Interviewer: How does a small helical protein grip a surface that offers a patch of greasy side chains beside a loop of polar backbone? That is the problem at this site on CheY, a chemotaxis response regulator from Alteromonadaceae.

The target sequence is MDKLRPILVVDDVEAICTFICTVLQGNGYVHVDTAHDSAEVMSRVCRIDYQLILMDIKLPKVDGLELLSILHDEIPDAKIVMCSADTSEETVNLAYEIGAVGFLEKPVTPMSLLSLMERL

The starting minibinder, 93 residues long, is SAREKIIEVADIVAEYAEENAEEEDGEYYVPISDEYKEALKEAGVSEEVIEEFEELGSKQPSKQEFKQEYYVDVIEIAIERFAEEEEEEEEEQ

Modelled complex:
Amino acid sequence: MDKLRPILVVDDVEAICTFICTVLQGNGYVHVDTAHDSAEVMSRVCRIDYQLILMDIKLPKVDGLELLSILHDEIPDAKIVMCSADTSEETVNLAYEIGAVGFLEKPVTPMSLLSLMERL
Amino acid sequence: SAREKIIEVADIVAEYAEENAEEEDGEYYVPISDEYKEALKEAGVSEEVIEEFEELGSKQPSKQEFKQEYYVDVIEIAIERFAEEEEEEEEEQ
């Protein structure tokens, strides 16, 4: 991934957002933004062309897979990776069918996150 | 730096919780073994913060859900404590 291009981290838990930002910034990614719900996501993507969106499936008021579908249609150039504690084959396959380019099992660790960043 | 310490603690905790989370009477927890404590101290975690980690335990639907909750709790404490340490160091300039 390009370390100068912006990344968006989407999770309703502030500590998770802060942690993922900490890992990415500690590895040279200079522009990492956060969003805690779908309204913030839409506000962010209207203003900034993100290279990567890391998005929790469990979000308030909306299914993250539904939001994935909307973003895939609206900003097809952004890479979207889903994060979930549910790693069932059904959930993972559905995420990729909708347009996800990756899937992270929670808890997201520094190693799993940085390994993903190298593959993208 | 606080960032480096947070990342190091996260790696330590992920490994130890994965290997050592236990259940007793429907409540999950992570025992603080001598190895776990020593790893945390080498990463710069104070004894007081280690005691905060030791108090973390909860009833969860599964061990996997507990490990996620425990990990988030530890990280939240580490962020707060290491941020305080970094601010104190900057004020001494």

Designer: The binder uses helices 1 and 4 to cover the target helix bearing F19 and T22 and the stretch from target K106 to P110. Every structure and every shift in binding here comes from computation, with no measurement to confirm it.

Interviewer: The first variant has the binder mutations I7->V and D11->E. I7 touches target T22, V23 and P110, and D11 also meets P110. What happens?

Designer: It comes out about level in the prediction, so the starting design remains the baseline, the best so far, on which each variant is built. E11 still meets P110, but the shorter V7 lets go of T22 and V23. Binder R3 also loses target Q25, and binder I6 loses T22. The contacts don't explain why these losses cost so little.

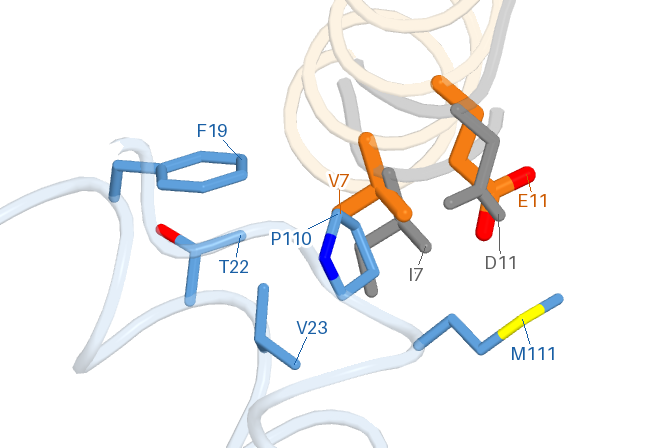
I7->V and D11->E near target T22, V23 and P110, with old side chains gray, new ones orange and target residues blue. The close-ups each come from a single predicted structure, whose polar contacts are dashed; some don't hold up in repeat predictions, and the text doesn't count them.

Interviewer: What about R3->A with I75->M? R3 lies along target T22, Q25 and G26, and I75 rests against target F19.

Designer: That falls far behind in the prediction, with no reliable bound arrangement. Alanine lacks arginine's reach, and methionine is floppier than isoleucine, so either could be responsible.

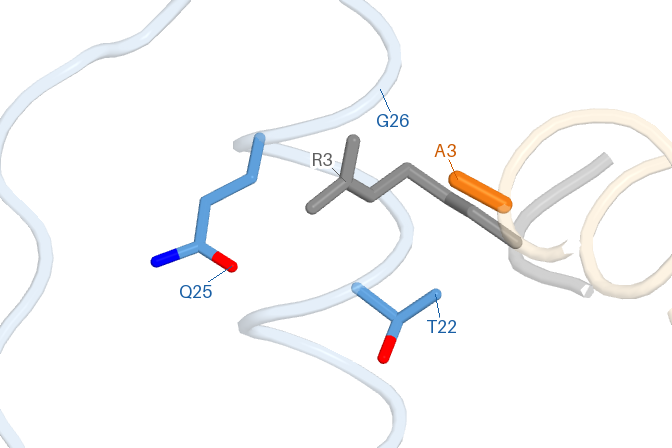
R3->A beside target T22, Q25 and G26.

Interviewer: Take A10->M, Q64->H, Y71->S and I75->L together. A10 touches target F19 and P110, Q64 hydrogen-bonds to the target K106 backbone, and I75 meets F19. Y71 contacts F19 and target P107 through T109, hydrogen-bonding to the V108 backbone.

Designer: The variant comes out behind, and its modelled placement is uncertain. Shrinking a well-connected aromatic ring to serine is a plausible cause, though the other mutations may contribute.

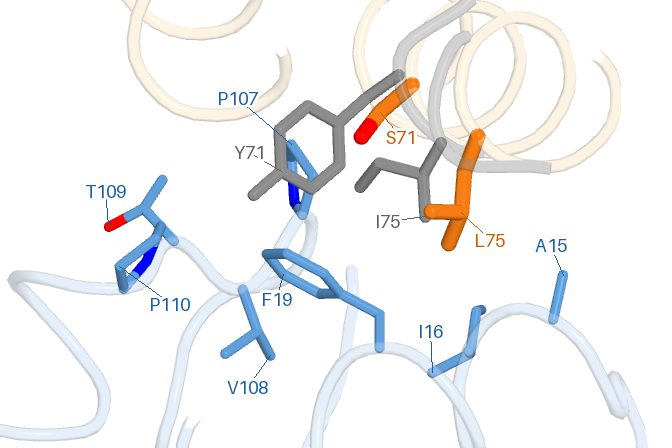
Y71->S and I75->L near target F19, P107 and V108.

Interviewer: And I7->L with Y71->Q, replacing the isoleucine against target T22, V23 and P110 and that same tyrosine?

Designer: The prediction puts it far behind, without a trustworthy complex. Glutamine can form hydrogen bonds, but it probably cannot replace a flat ring against phenylalanine and proline. The leucine may also matter.

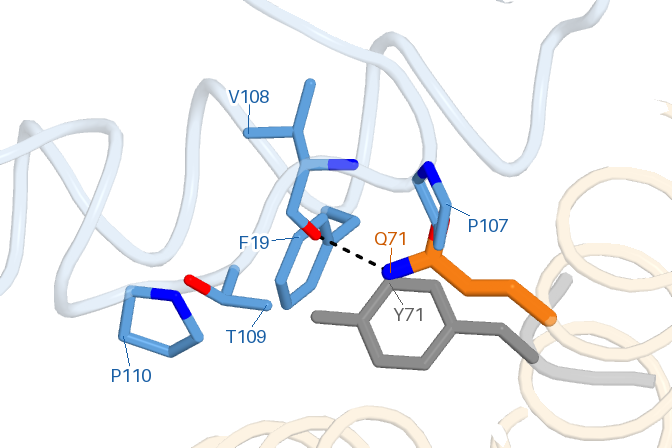
Y71->Q near target F19, P107 and V108.

Interviewer: Suppose I7->L is paired with Q64->L, at the glutamine bonded to the target K106 backbone.

Designer: Again far behind, with no convincing modelled fit. Leucine's side chain cannot make that hydrogen bond. At position 7 it also branches farther from the backbone than isoleucine, which may suit the space poorly.

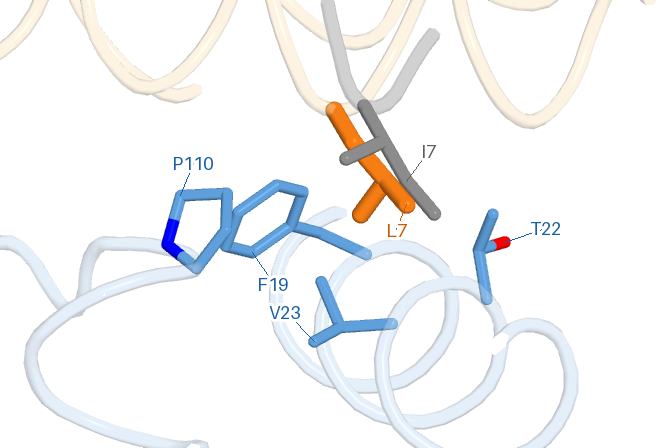
I7->L among target F19, T22, V23 and P110.

Interviewer: How do I7->W and D11->V fare? Both original residues touch target P110.

Designer: They come out far behind in the prediction, which finds no dependable docking. Tryptophan may be too bulky between target V23 and P110, while valine removes the polar group at 11.

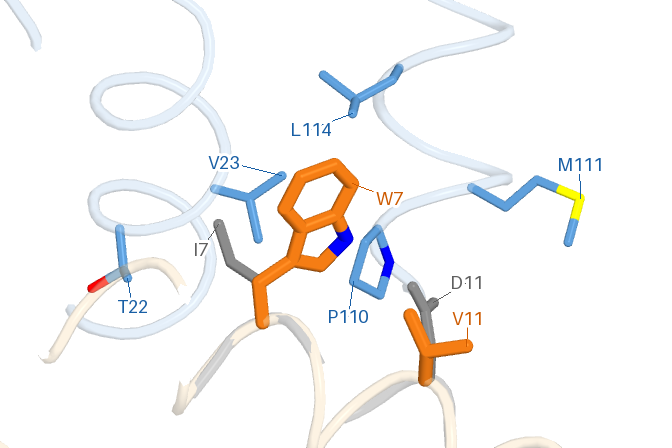
I7->W and D11->V near target V23, P110 and M111, with the variant laid onto the earlier design's pose.

Interviewer: On helix 4 there are Q68->D and I79->V. Q68 leans against target K106 and P107, and I79 against target T18.

Designer: This pair comes out ahead in the prediction and becomes the baseline. D68 has no lasting target contact, V79 touches both T18 and F19, and binder Y71 loses F19. Smaller side chains may let the helix settle differently, but the contacts don't clearly account for the gain.

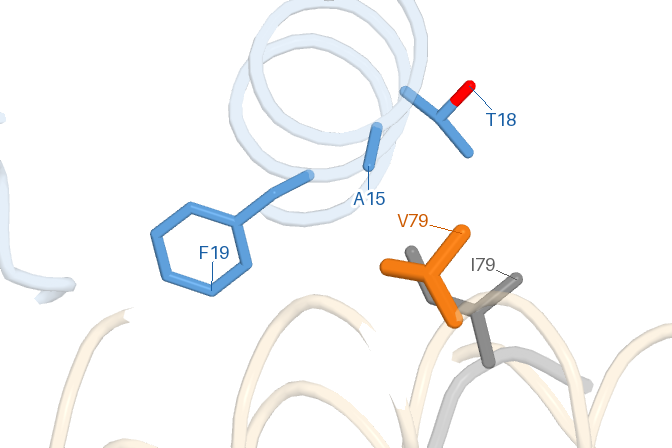
I79->V beside target A15, T18 and F19.

Interviewer: From there, what of A10->M and D11->E? A10 sits by target F19 and P110, and D11 touches only P110.

Designer: The prediction places this variant ahead, and both mutations are carried forward. M10 contacts F19 but no longer P110. E11 touches P110 and M111 and hydrogen-bonds to the target M111 backbone. On helix 4, V72 and I75 pick up contacts with target I16 and A15, respectively.

Glutamate's extra carbon probably brings its carboxylate within reach of a backbone NH, while methionine offers F19 more nonpolar surface. Each appeared earlier without a gain, so the accompanying residues seem to matter.

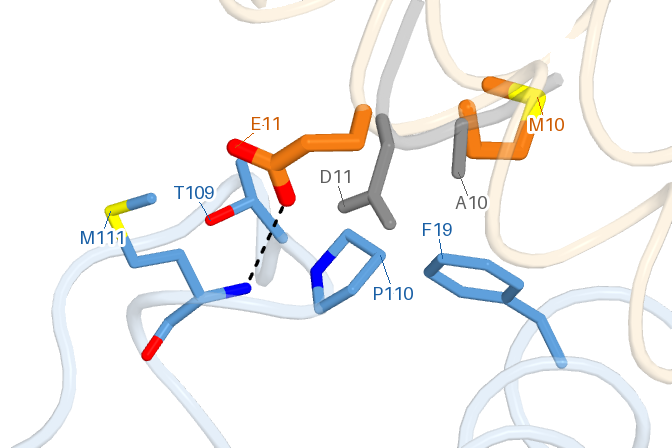
D11->E and A10->M near target F19, P110 and M111.

Interviewer: Consider M10->A, E11->N, I77->L and A78->V. M10 and E11 hold the contacts just described, while I77 and A78 make no steady contact with the target.

Designer: That lands far behind, with the modelled binding arrangement in doubt. Shortening both interface residues probably undoes their fit, though the other mutations could disturb the binder's own packing.

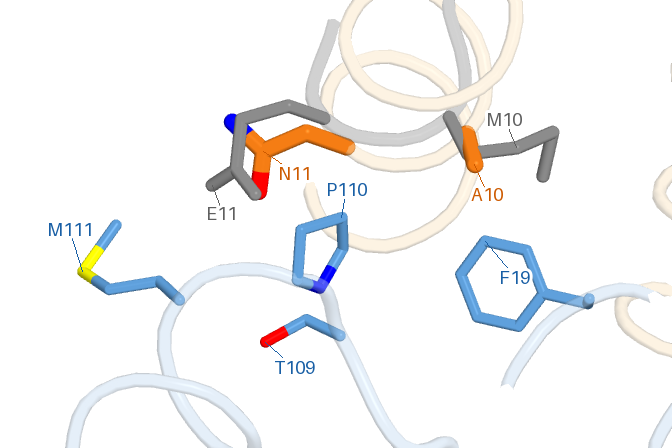
E11->N and M10->A near target F19, P110 and M111.

Interviewer: What about E11->A with Y71->E? E11 bonds to the target M111 backbone, and Y71 now touches target P107 and bonds to the V108 backbone.

Designer: It comes out far behind in the prediction, and no clear pose emerges. The pair removes both of those hydrogen-bonding side chains and puts a charge beside a largely nonpolar surface, any of which could hurt.

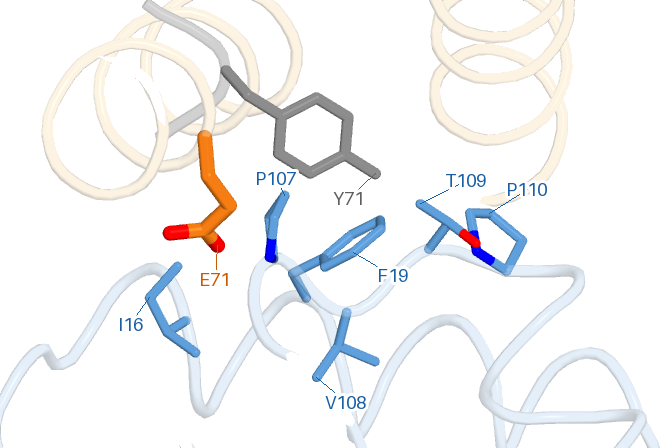
Y71->E near target F19, P107 and V108, with the variant laid onto the earlier design's pose.

Interviewer: Then take Y71->F and E88->A. The first removes only the hydroxyl from the ring beside target P107 and V108, and E88 has no regular target contact.

Designer: The prediction leaves it far behind. F71 touches P107 and F19, but the V108 hydrogen bond is gone. Binder A14 loses target T109 and binder K67 loses its salt bridge to target E105, although binder Q64 regains its bond to K106. A88 stays off the interface, so the hydroxyl is the likelier cause, perhaps because it holds the binder in register with the loop.

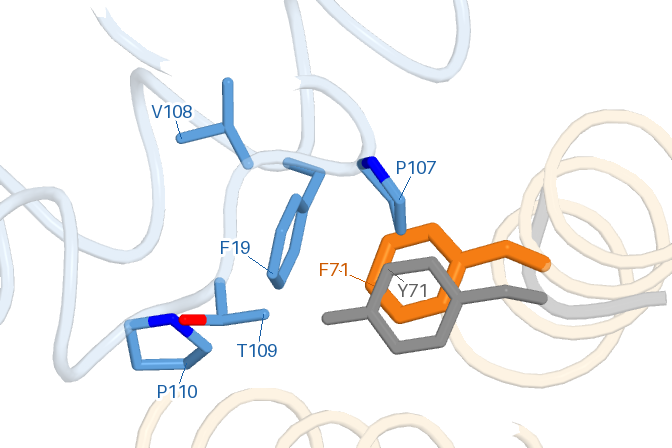
Y71->F near target F19, P107 and V108.

Interviewer: How about E11->I and K67->I? E11 meets target P110 and M111, while K67 pairs with target E105 and touches P107.

Designer: Far behind, and the prediction cannot place the binder with confidence. Isoleucine supplies neither the hydrogen bond nor the salt bridge, and added hydrophobicity apparently doesn't compensate.

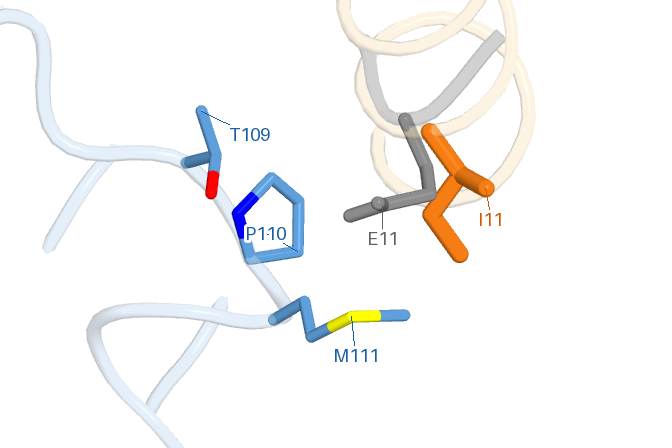
E11->I near target T109, P110 and M111, with the variant laid onto the earlier design's pose.

Interviewer: And E11->R with A14->L, changing the glutamate bonded to target M111 and the alanine against target T109?

Designer: This one also comes out far behind, lacking a credible modelled complex. Arginine's side chain donates hydrogen bonds, whereas a backbone NH needs an acceptor. Leucine may also crowd T109.

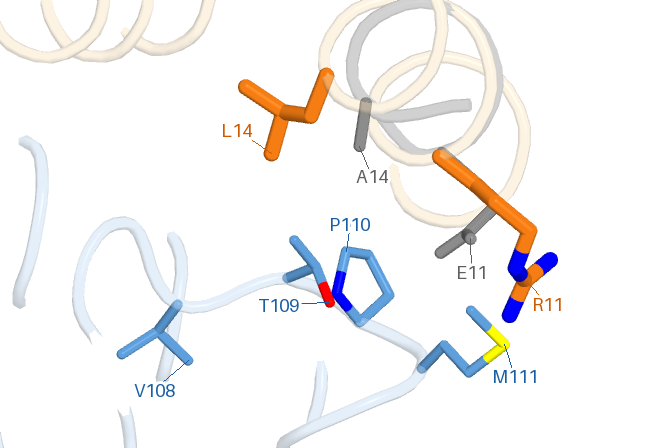
A14->L and E11->R near target T109, P110 and M111.

Interviewer: What of R3->V and I7->F? R3 still spans target T22, Q25 and G26, and I7 still meets T22, V23 and P110.

Designer: The predicted result is far behind the baseline, with no settled binding position. Valine may be too short at one position, phenylalanine too large at the other, or both.

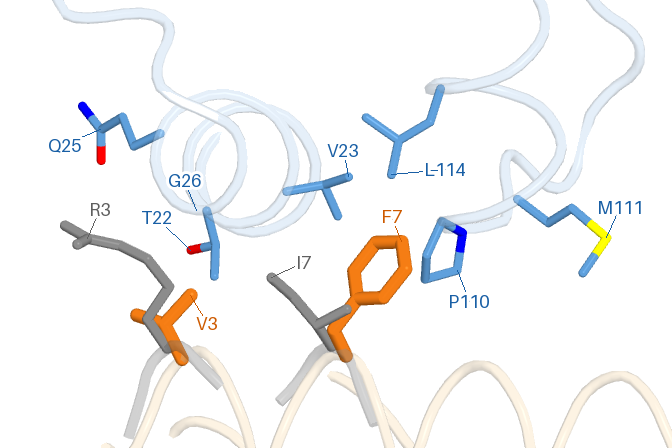
I7->F and R3->V near target T22, V23, Q25 and P110, with the variant laid onto the earlier design's pose.

Interviewer: Now M10->V and E11->L, at the residues touching target F19 and target P110 and M111, respectively.

Designer: They finish far behind in the prediction, and the docking is unreliable. Valine has less reach than methionine, and leucine cannot accept the backbone hydrogen bond that glutamate seems to provide.

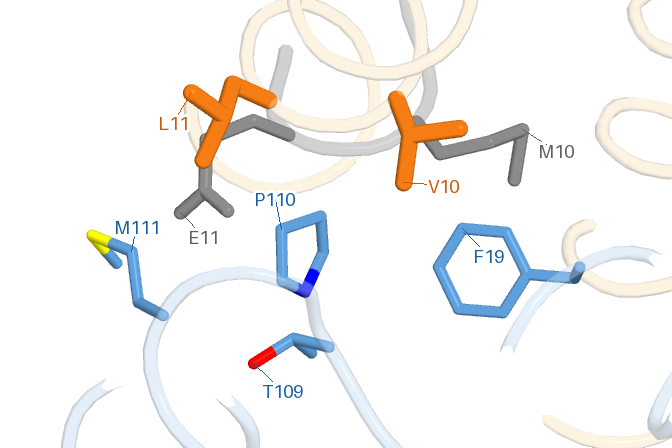
E11->L and M10->V near target F19, P110 and M111.

Interviewer: What happens with R3->A and E15->L? R3 has its usual contacts around target Q25, and binder E15 only grazes target M111.

Designer: It comes out far behind in the prediction. A3 just brushes target T22, L15 makes no persistent contact, and binder K67 loses target P107. Since E15 touches so little, the missing arginine is the likelier cause, consistent with the other variants that shorten it.

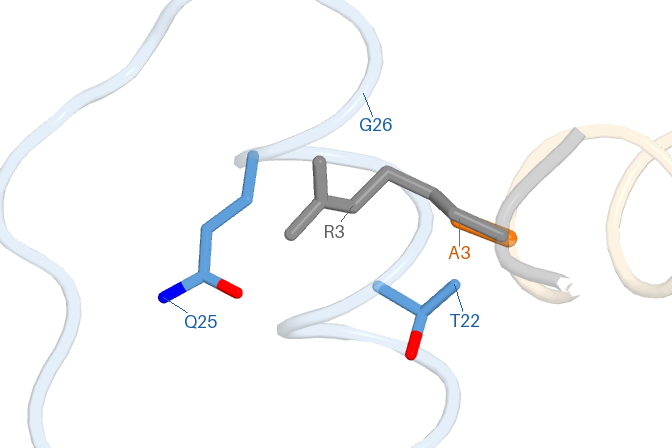
R3->A near target T22, Q25 and G26.

Interviewer: Take E19->K, D25->G, Q64->S and K67->R, all on the binder. K67 forms the salt bridge with target E105 and touches P107, and the others have no steady target contact in this baseline.

Designer: The set comes out ahead in the prediction and becomes the baseline. R67 lies against target A85, K106 and P107, without the salt bridge, and binder Y71 regains target F19. Arginine's broad, flat end may cover these loops better than lysine. K19, G25 and S64 stay off the target, but they could influence charge or folding, so R67 cannot take sole credit.

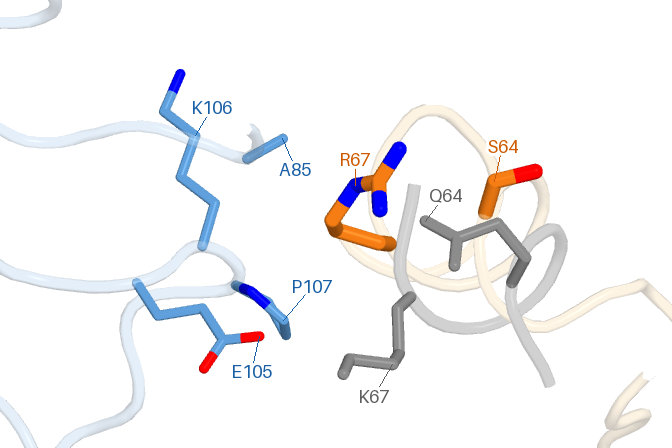
K67->R and Q64->S near target A85, E105, K106 and P107.

Interviewer: And I6->L with R67->E? I6 touches target F19 and T22, and R67 has those loop contacts.

Designer: The prediction puts it far behind. L6 keeps the same partners, while E67 retains K106 and P107 but loses A85, and binder E11 loses its packing against target M111. A shorter, negative side chain near target E105 is the likelier problem, though the leucine may contribute.

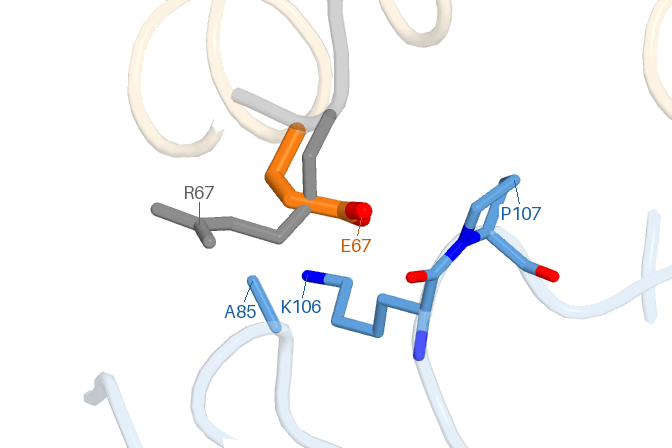
R67->E near target A85, K106 and P107, with the old binder laid onto the new pose.

Interviewer: Which design is best overall?

Designer: The one carrying A10->M, D11->E, E19->K, D25->G, Q64->S, K67->R, Q68->D and I79->V. It comes out far ahead of the start in the prediction, with a confidently modelled interface.

Its sequence is SAREKIIEVMEIVAEYAEKNAEEEGGEYYVPISDEYKEALKEAGVSEEVIEEFEELGSKQPSKSEFRDEYYVDVIEIAVERFAEEEEEEEEEQ

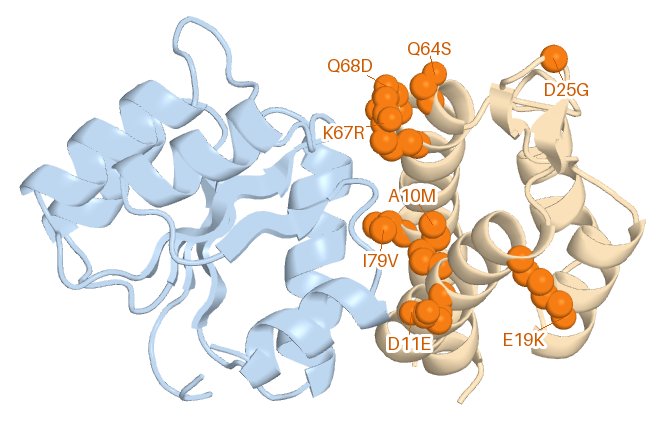
The whole final complex, with the target pale blue, the binder pale orange and side chains that differ from the start as orange spheres.

Interviewer: So what does this target want from a binder?

Designer: The predictions favor a nonpolar center around target F19, made from binder I6, M10, Y71 and I75, with V72 and V79 along the same target helix. They favor a modest branched residue at 7, beside target V23 and P110, and a small one at 14, against target T109.

They also favor hydrogen bonds to the target backbone, from tyrosine at 71 to V108 and from glutamate at 11 to M111. At the edges they prefer long side chains, with arginine at 3 near target Q25 and at 67 near target A85 and P107.

Because mutations come in groups, each individual preference is an inference. On that basis, the predictions argue against aromatics or leucine at 7, a short residue at 3, a negative charge at 67, and trading the hydrogen-bonding groups at 11 and 71 for purely nonpolar side chains.